# A minibinder against a Mycolicibacterium Imm61 family immunity protein

The binder covers a largely helical surface of this Imm61 family immunity protein from Mycolicibacterium. Aromatic and aliphatic side chains make up much of it, and strands bearing acidic residues run alongside. The binder is a 68-residue helical miniprotein. Every structure here is computed, and every reported effect rests on a model's assessment of the interface rather than on a measurement.

Target sequence, possibly one domain of the protein: MVNAAPILSRTCAGWANTAGFTVDTYDDVTTLRPTTRGGATSWYQIRDRGRGRVELTEIDADGSECSELFAAGMDVLERYIIGMFVL

Starting binder: SRREILREVKARLALFPVEELRILKDFVTAHPEVKEQVIRAVRSGKHSSLRALIREVAAENGIEVDLN

Co-folded model of the target and the binder:
């Protein structure tokens, strides 16, 4: 069963944009892609994993995937994302 | 490991109000030289607010801040 892509709030998407990421939602995933000259070489994907859980994965420049966070909801995950962009 | 340290820091930061996270972002952006001190301070878990954390780091580095 494919769950709908989680949608980032306007606030969280704004933090991502300021940090040099574009936010795209399509199919079952929301993707944060680094912009040119943003400095970042990794990108991130957010998926609904069922039972009220959402997952943030990091994909580095060589395509390696690492689970960054399994969260009990988008509220928790968005807070983590904002913290991720503070530093 | 550095990755684990930064994951811990991100998780601890997530517990603070968004307004304080913005203030911390502005502080670190203005003073990138204190980034490692900020990381250590977040990991310490000793501050009940990021304003208190920033005041401590700023004082340690002779940086004047107005966080009101």
């Amino acid at each position: 069963m494919v769950n709908a892509a989680p949608i980032l709030s306007r606030t969280c998407a704004g933090w991502a944009n300021t940090a040099g990421f574009t936010v795209d939602t399509y199919d079952d995933v929301t993707t944060l892609r680094p912009t040119t000259r943003g400095g970042a070489t990794s990108w991130y994907q957010i998926r609904d994993r069922g039972r009220g859980r959402v997952e943030l994965t990091e994909i580095d420049a060589d395509g390696s995937e690492c689970s960054e966070l399994f969260a009990a909801g988008m509220d928790v995950l968005e807070r983590y994302i904002i913290g991720m962009f503070v530093l | 490991s550095r990755r684990e340290i930064l994951r811990e820091v991100k998780a601890r930061l997530a517990l603070f109000p968004v307004e304080e996270l913005r203030i911390l972002k502005d502080f670190v952006t203005a003073h990138p030289e204190v980034k490692e001190q900020v990381i250590r301070a977040v990991r310490s878990g000793k501050h009940s607010s990021l304003r208190a954390l920033i005041r401590e780091v700023a004082a340690e580095n002779g940086i004047e801040v107005d966080l009101n």

The starting design has no reliable modelled pose. Each candidate is built on and compared with the reference, the best design up to that point. All substitutions are in the binder.

## Helix 1 and target residues 79 to 84

With I to L at position 5 and K to Y at position 10, the first candidate is predicted to bind more tightly than the start, and it becomes the reference. A pose emerges in which binder Y10 lies against target Y80, G83 and M84, while L5 makes no consistent contact. Glycine leaves room on a helix surface for a ring, so the tyrosine is the likelier contributor, though the substitutions are not tested separately.

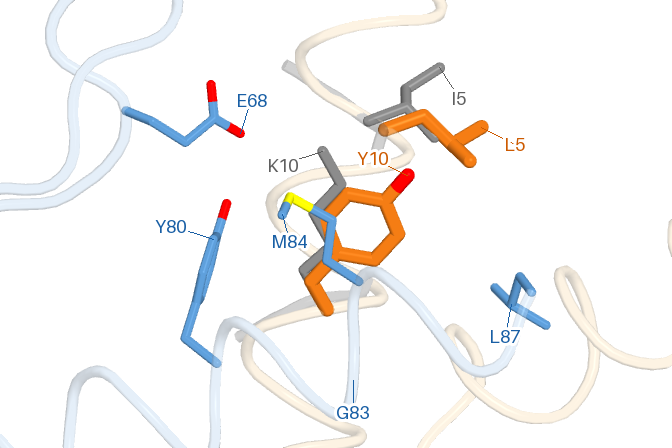
K to Y at position 10 and I to L at position 5 near target Y80, G83 and M84, with old side chains gray, new ones orange and target residues blue. The close-ups each come from a single predicted structure, whose polar contacts are dashed; the text counts only contacts that most of the models share.

For A to W at position 14, predicted affinity is compromised, and alanine stays. Both residues rest against target R79 and hydrogen bond to it through the backbone. The indole gains no partner, while binder L21 loses target V86 and binder I39 loses target L87, suggesting that its bulk shifts the binder.

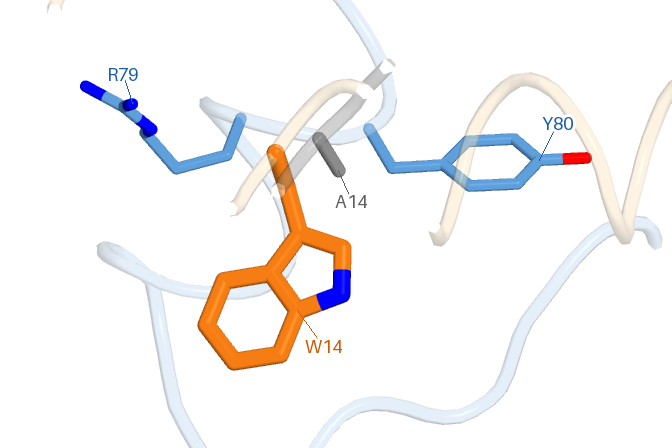
A to W at position 14, with target R79 and Y80.

The candidate with Y to W at position 10 shows diminished predicted binding and is dropped. Tryptophan meets the same target Y80, G83 and M84, while contact with target L87 passes from binder I39 to V28. The larger ring may fit less comfortably, but the contacts do not settle why.

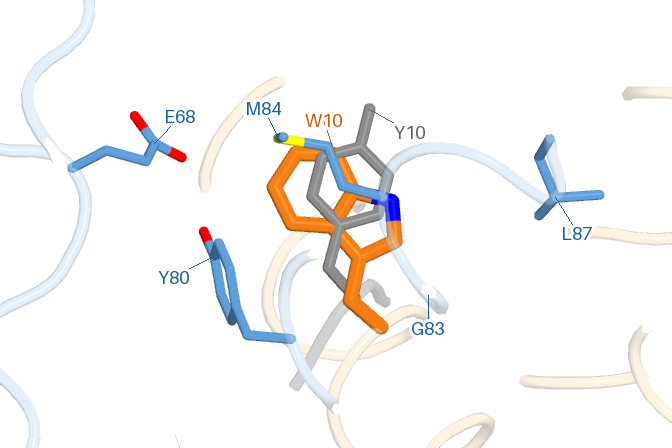
Y to W at position 10, with target Y80, G83 and M84.

## Helix 2 and target W15 and V86

With R to Y at position 22, predicted binding holds, and the reference is unchanged. Either side chain lies against target W15. Elsewhere, gains on target Y80 and I82 accompany losses on R79 and W15, with no evident net benefit.

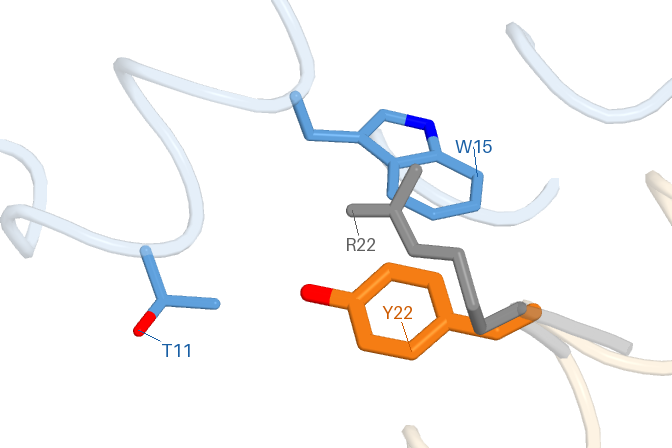
R to Y at position 22, with target T11 and W15.

L to K at position 24 together with K to V at position 25 is predicted to reduce affinity sharply and is discarded. In the reference, binder L24 and K25 both touch target V86, and K25 also lies along target W15 and hydrogen bonds to the F85 backbone. The candidate has no reliable pose. Placing a charge beside valine and removing the lysine's reach are both plausible causes.

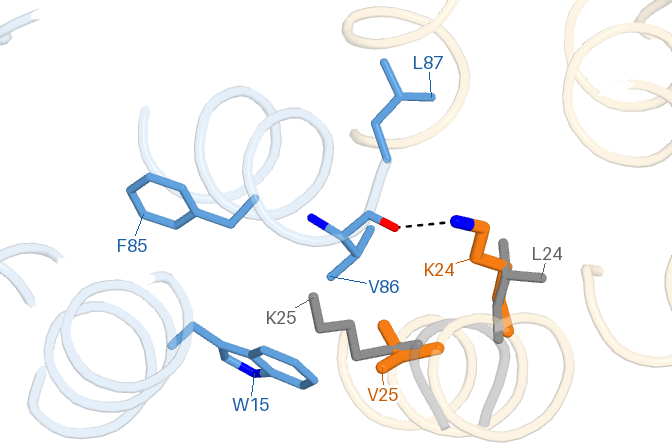
L to K at position 24 and K to V at position 25, with target W15, F85 and V86.

## Helix 1 and target E68 and Y80

A to K at position 11 is predicted to favor complex formation by a wide margin and is carried forward. Alanine only grazes target Y80, whereas lysine packs against it. Its long methylene chain probably covers ring surface that a methyl cannot reach. The gain comes despite binder K35 losing a hydrogen bond to the target L87 backbone.

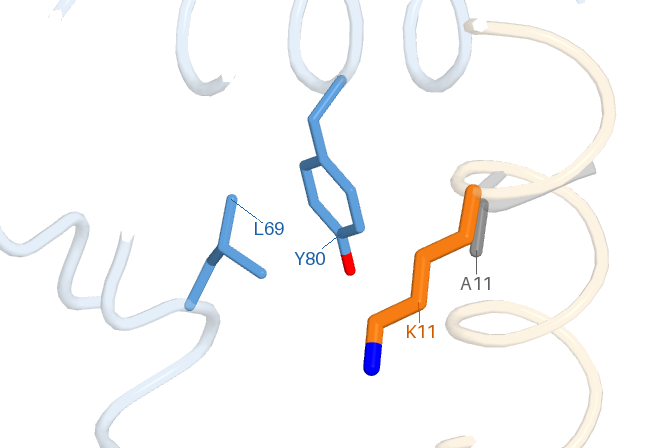
A to K at position 11, with target L69 and Y80.

The variant with R to H at position 7 is expected to bind far less tightly than the reference, so arginine stays. Arginine lies against target E68, while histidine turns to target Y80, packing and hydrogen bonding there. A long cation beside the glutamate appears to be worth more than these new contacts.

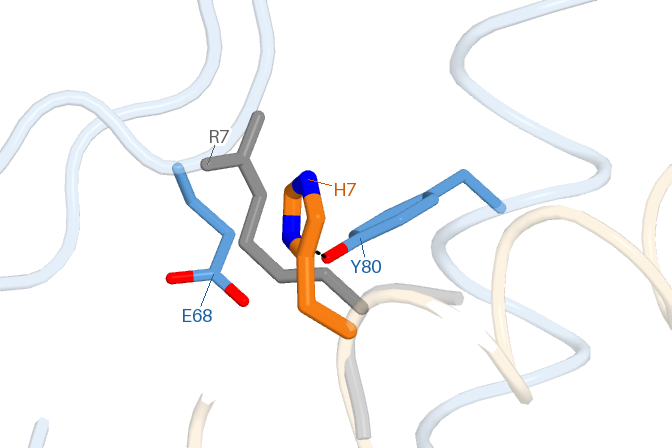
R to H at position 7, with target E68 and Y80.

## Target W15 and the binder's outer helices

For R to Q at position 22 with Q to H at position 37, predicted affinity is improved, and both enter the reference. Glutamine keeps the contact with target W15, position 37 has no lasting target contact in either form, and binder V18 gains target R79. These modest changes do not reveal which substitution helps.

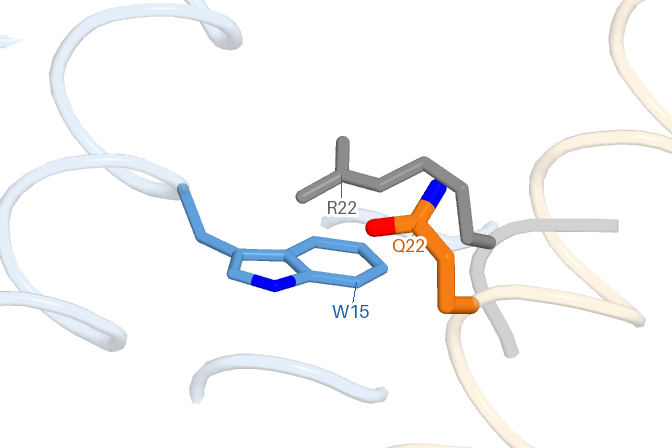
R to Q at position 22, with target W15.

The candidate with A to D at position 52 has weaker modelled binding and is set aside. Neither residue at this helix 4 position keeps contact with the target, so the contacts offer no explanation. Aspartate is a poorer helix former and might unsettle the fold.

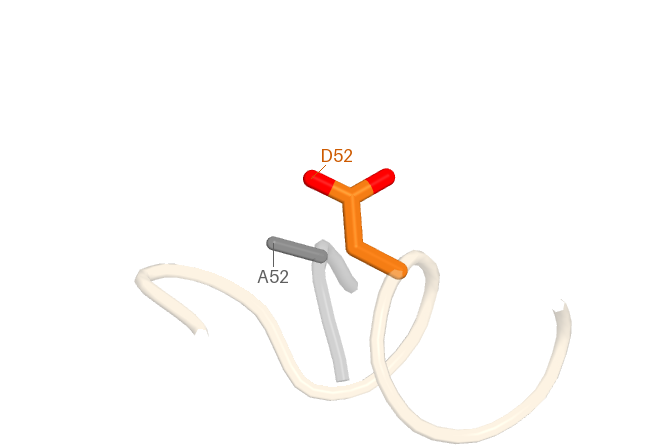
A to D at position 52, with no target residue near enough to draw.

With I to A at position 39, predicted binding worsens greatly, and isoleucine stays. This helix 3 residue packs against target L87, which alanine hardly reaches. Binder L13 also loses L87, although V28 gains it. The shorter side chain may leave a gap around that leucine or within the binder's own core.

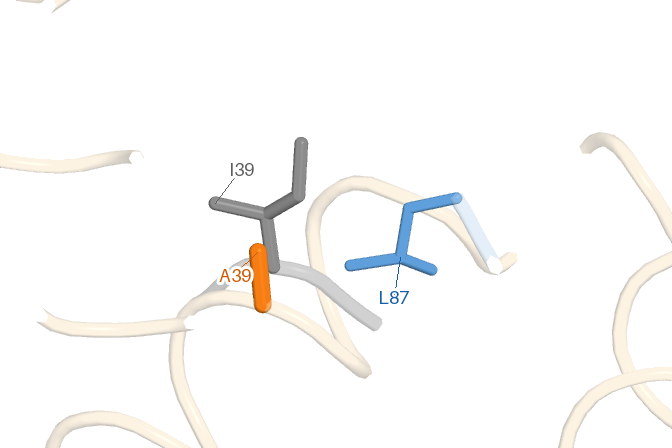
I to A at position 39, with target L87.

## Target residues 79 to 86 and W15

L to N at position 24 with K to Y at position 25 is predicted to reduce affinity severely and is not kept. Asparagine trades packing on target V86 for a hydrogen bond to its backbone. Tyrosine retains target W15 and V86 and reaches target T18, but its backbone hydrogen bond goes to T18 instead of F85. Despite gains on target E68 and L87, contacts with L69, R79 and Y80 are lost elsewhere, suggesting a displaced binder.

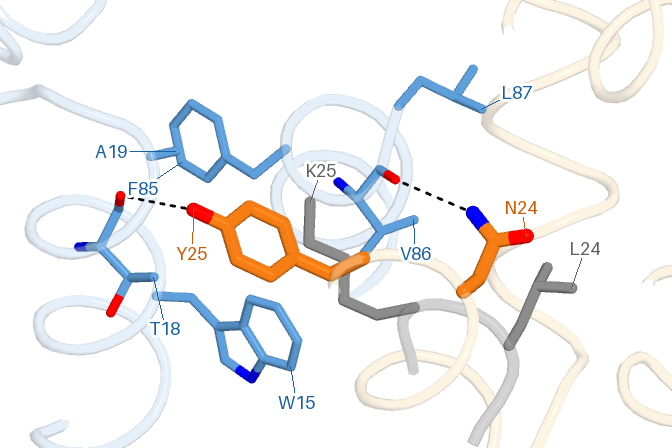
L to N at position 24 and K to Y at position 25, with target W15, T18, F85 and V86.

A to Q at position 14 with F to Q at position 16 is expected to disfavor complex formation strongly and is dropped. Binder Q14 keeps alanine's contacts with target R79 and Y80, and Q16, in the loop, makes a backbone hydrogen bond to R79, which phenylalanine only brushed. However, binder K11 loses target L69, and binder V18 loses target R79 and I82. Crowding at position 14 would fit the tryptophan result, though losing the phenylalanine may also matter.

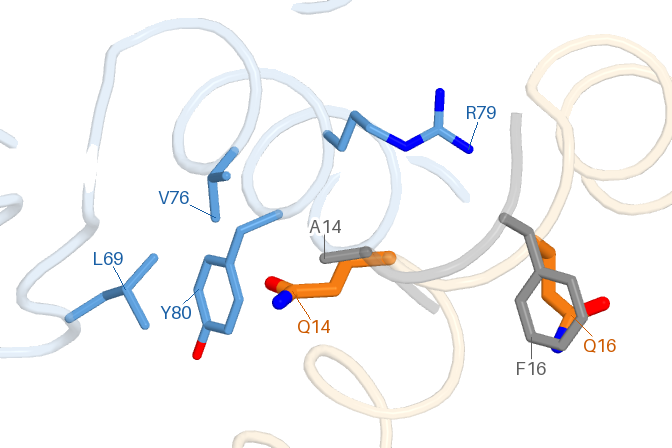
A to Q at position 14 and F to Q at position 16, with target L69, R79 and Y80.

With L to W at position 21 and Q to L at position 22, the candidate is predicted to bind much less tightly, and the reference stands. Binder L21 sits against target R79 and I82, and Q22 against target W15, but the candidate yields no dependable pose. The indole may be too large, although its effect cannot be separated from the leucine's.

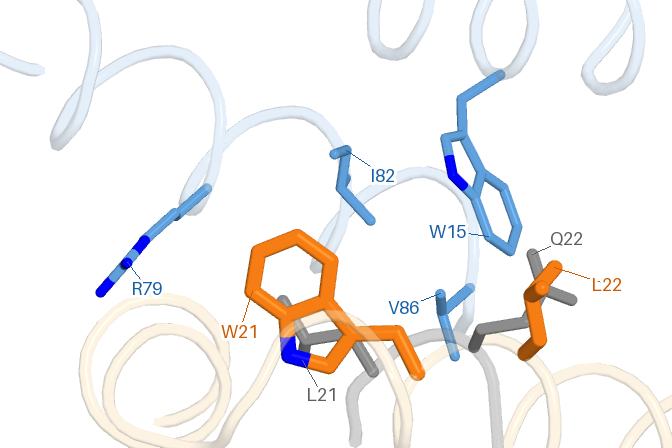
L to W at position 21 and Q to L at position 22, with target W15, R79 and I82.

## The acidic strands and target L87

For R to K at position 3, L to M at position 6 and D to N at position 26, predicted affinity is improved, and all three are carried forward. Lysine preserves the salt bridges to target E58 and D60. Methionine reaches target L87, which leucine did not, while binder I39 loosens from it. Position 26 has no steady contact either way. The flexible methionine is a plausible source of the gain, but no candidate isolates it.

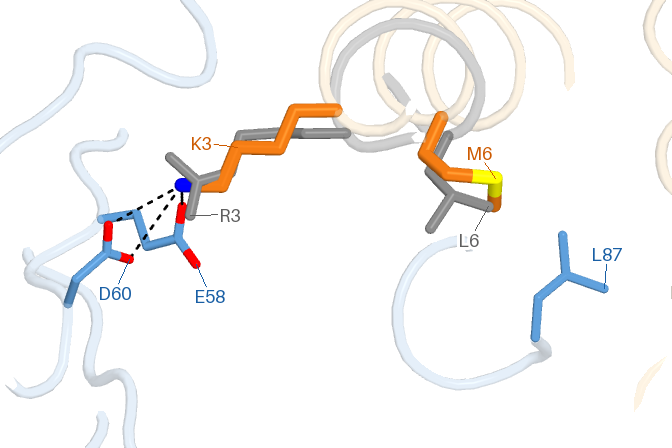
R to K at position 3 and L to M at position 6, with target E58, D60 and L87.

The candidate with R to W at position 7 and K to P at position 25 shows greatly diminished predicted binding and is discarded. No reliable pose remains. Tryptophan cannot replace arginine's salt bridge to target E68, and proline both removes the side chain that bonds to the target F85 backbone and tends to break helices. Either could suffice.

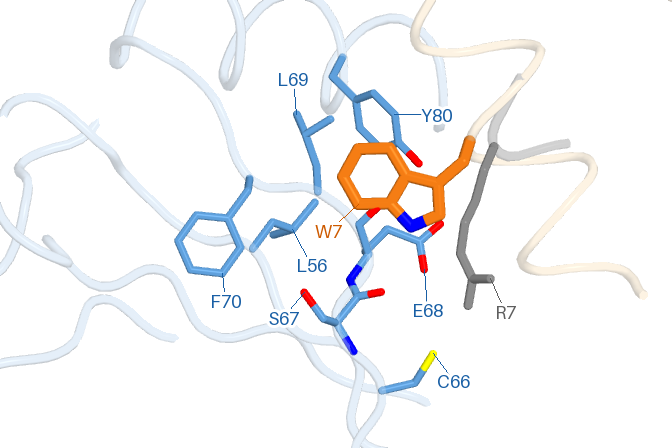
R to W at position 7, laid onto the earlier design's pose, with target E68, L69 and Y80.

## From target I82 to L87 and E68

With L to F at position 21 and T to D at position 29, predicted binding holds, and neither is adopted. Leucine touches target I82, while phenylalanine also spreads over target W15, R79, G83 and V86. Position 29 stays off the interface. Binder V18 loses target I82 and binder K25 loses its bond to target F85, which may offset the wider coverage.

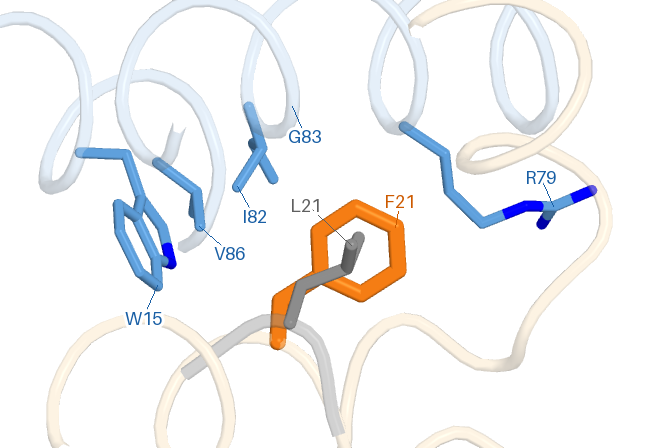
L to F at position 21, with target W15, R79, I82, G83 and V86.

L to Y at position 24 with K to L at position 25 is predicted to reduce affinity markedly and is not retained. Tyrosine covers target V86 and L87, and leucine keeps target W15 and V86 but cannot hydrogen bond to the F85 backbone. Binder V28 and I39 gain contacts while L13 and V18 lose theirs. Extra hydrophobic surface does not seem to compensate, though position 25 never changes alone.

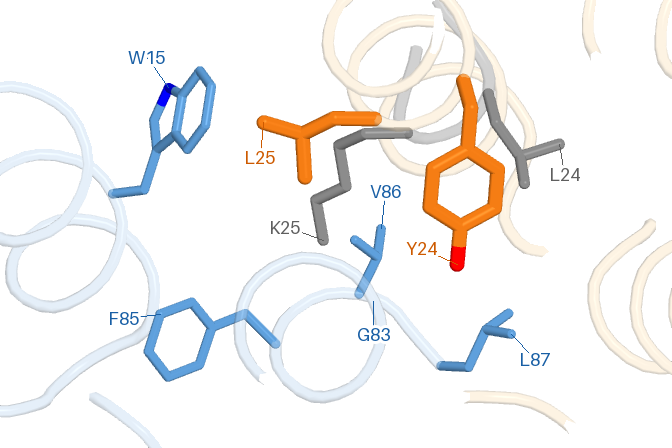
L to Y at position 24 and K to L at position 25, with target W15, F85, V86 and L87.

L to I at position 24 with V to A at position 38 is expected to disfavor complex formation, and the reference stays. Isoleucine only skims target V86, where leucine packs. Position 38 is marginal to target L87 in both forms, and binder V28 gains that contact. Branching nearer the backbone may cost position 24 its fit, although the alanine could also weaken the binder's core.

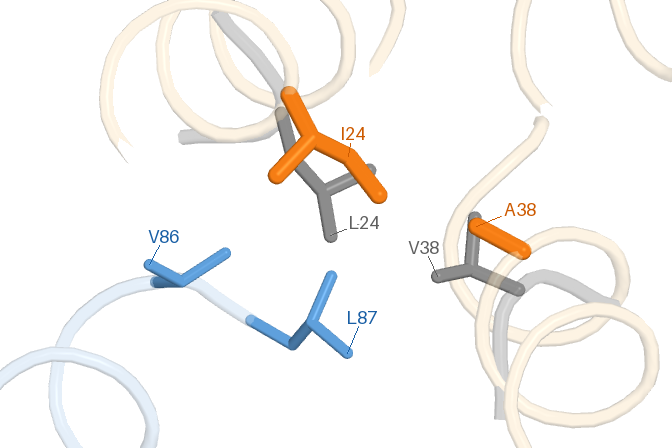
L to I at position 24 and V to A at position 38, with target V86 and L87.

With R to S at position 7 and I to Y at position 39, the candidate is predicted to bind far less tightly and is dropped. Serine gives up the salt bridge to target E68 for a hydrogen bond to target Y80. Tyrosine packs against target L87, which isoleucine only grazes in this reference, but binder K35 loses L87 and binder V18 loses target R79 and I82. The result echoes histidine at position 7, though the tyrosine may contribute.

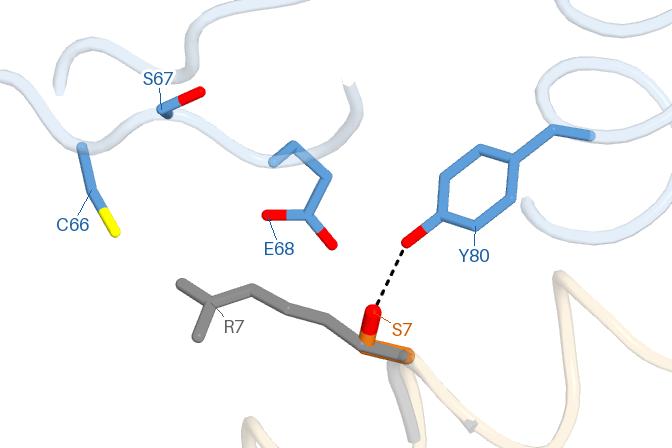
R to S at position 7, with target E68 and Y80.

## The complex and the target's preferences

The best design overall is the reference established by the substitutions at positions 3, 6 and 26. It has a confidently modelled interface and is predicted to bind far better than the start.

Final binder: SRKELMREVYKRLALFPVEELQILKNFVTAHPEVKEHVIRAVRSGKHSSLRALIREVAAENGIEVDLN

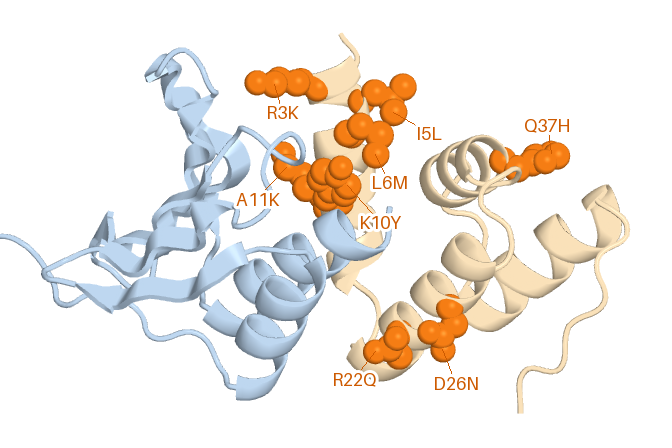
The whole final complex, with the target pale blue, the binder pale orange and side chains that differ from the start as orange spheres.

The predictions favor an interface carried by helices 1 and 2. On helix 1, they favor cations at positions 3 and 7, facing target E58, D60 and E68, and tyrosine at position 10 over target Y80, G83 and M84. Lysine at position 11, against target L69 and Y80, gives the clearest gain from a single substitution. Position 14 is best kept small beside target R79. Binder M6, L13 and K35 gather around target L87, with isoleucine preferred at nearby position 39.

On helix 2, the predictions favor moderate hydrophobic side chains at positions 18 and 21 against target I82, and leucine at position 24 against target V86. Lysine suits position 25, where it can both pack on target W15 and bond to the F85 backbone, though positions 24 and 25 are only ever changed alongside another. Position 22 is more tolerant, with arginine, tyrosine and glutamine all resting on target W15.

The models argue against tryptophan at positions 10 and 14, replacing binder R7, alanine at position 39 and aspartate at position 52. Extra contacts alone are a poor guide here, since a new ring or hydrogen bond often comes with lost packing elsewhere.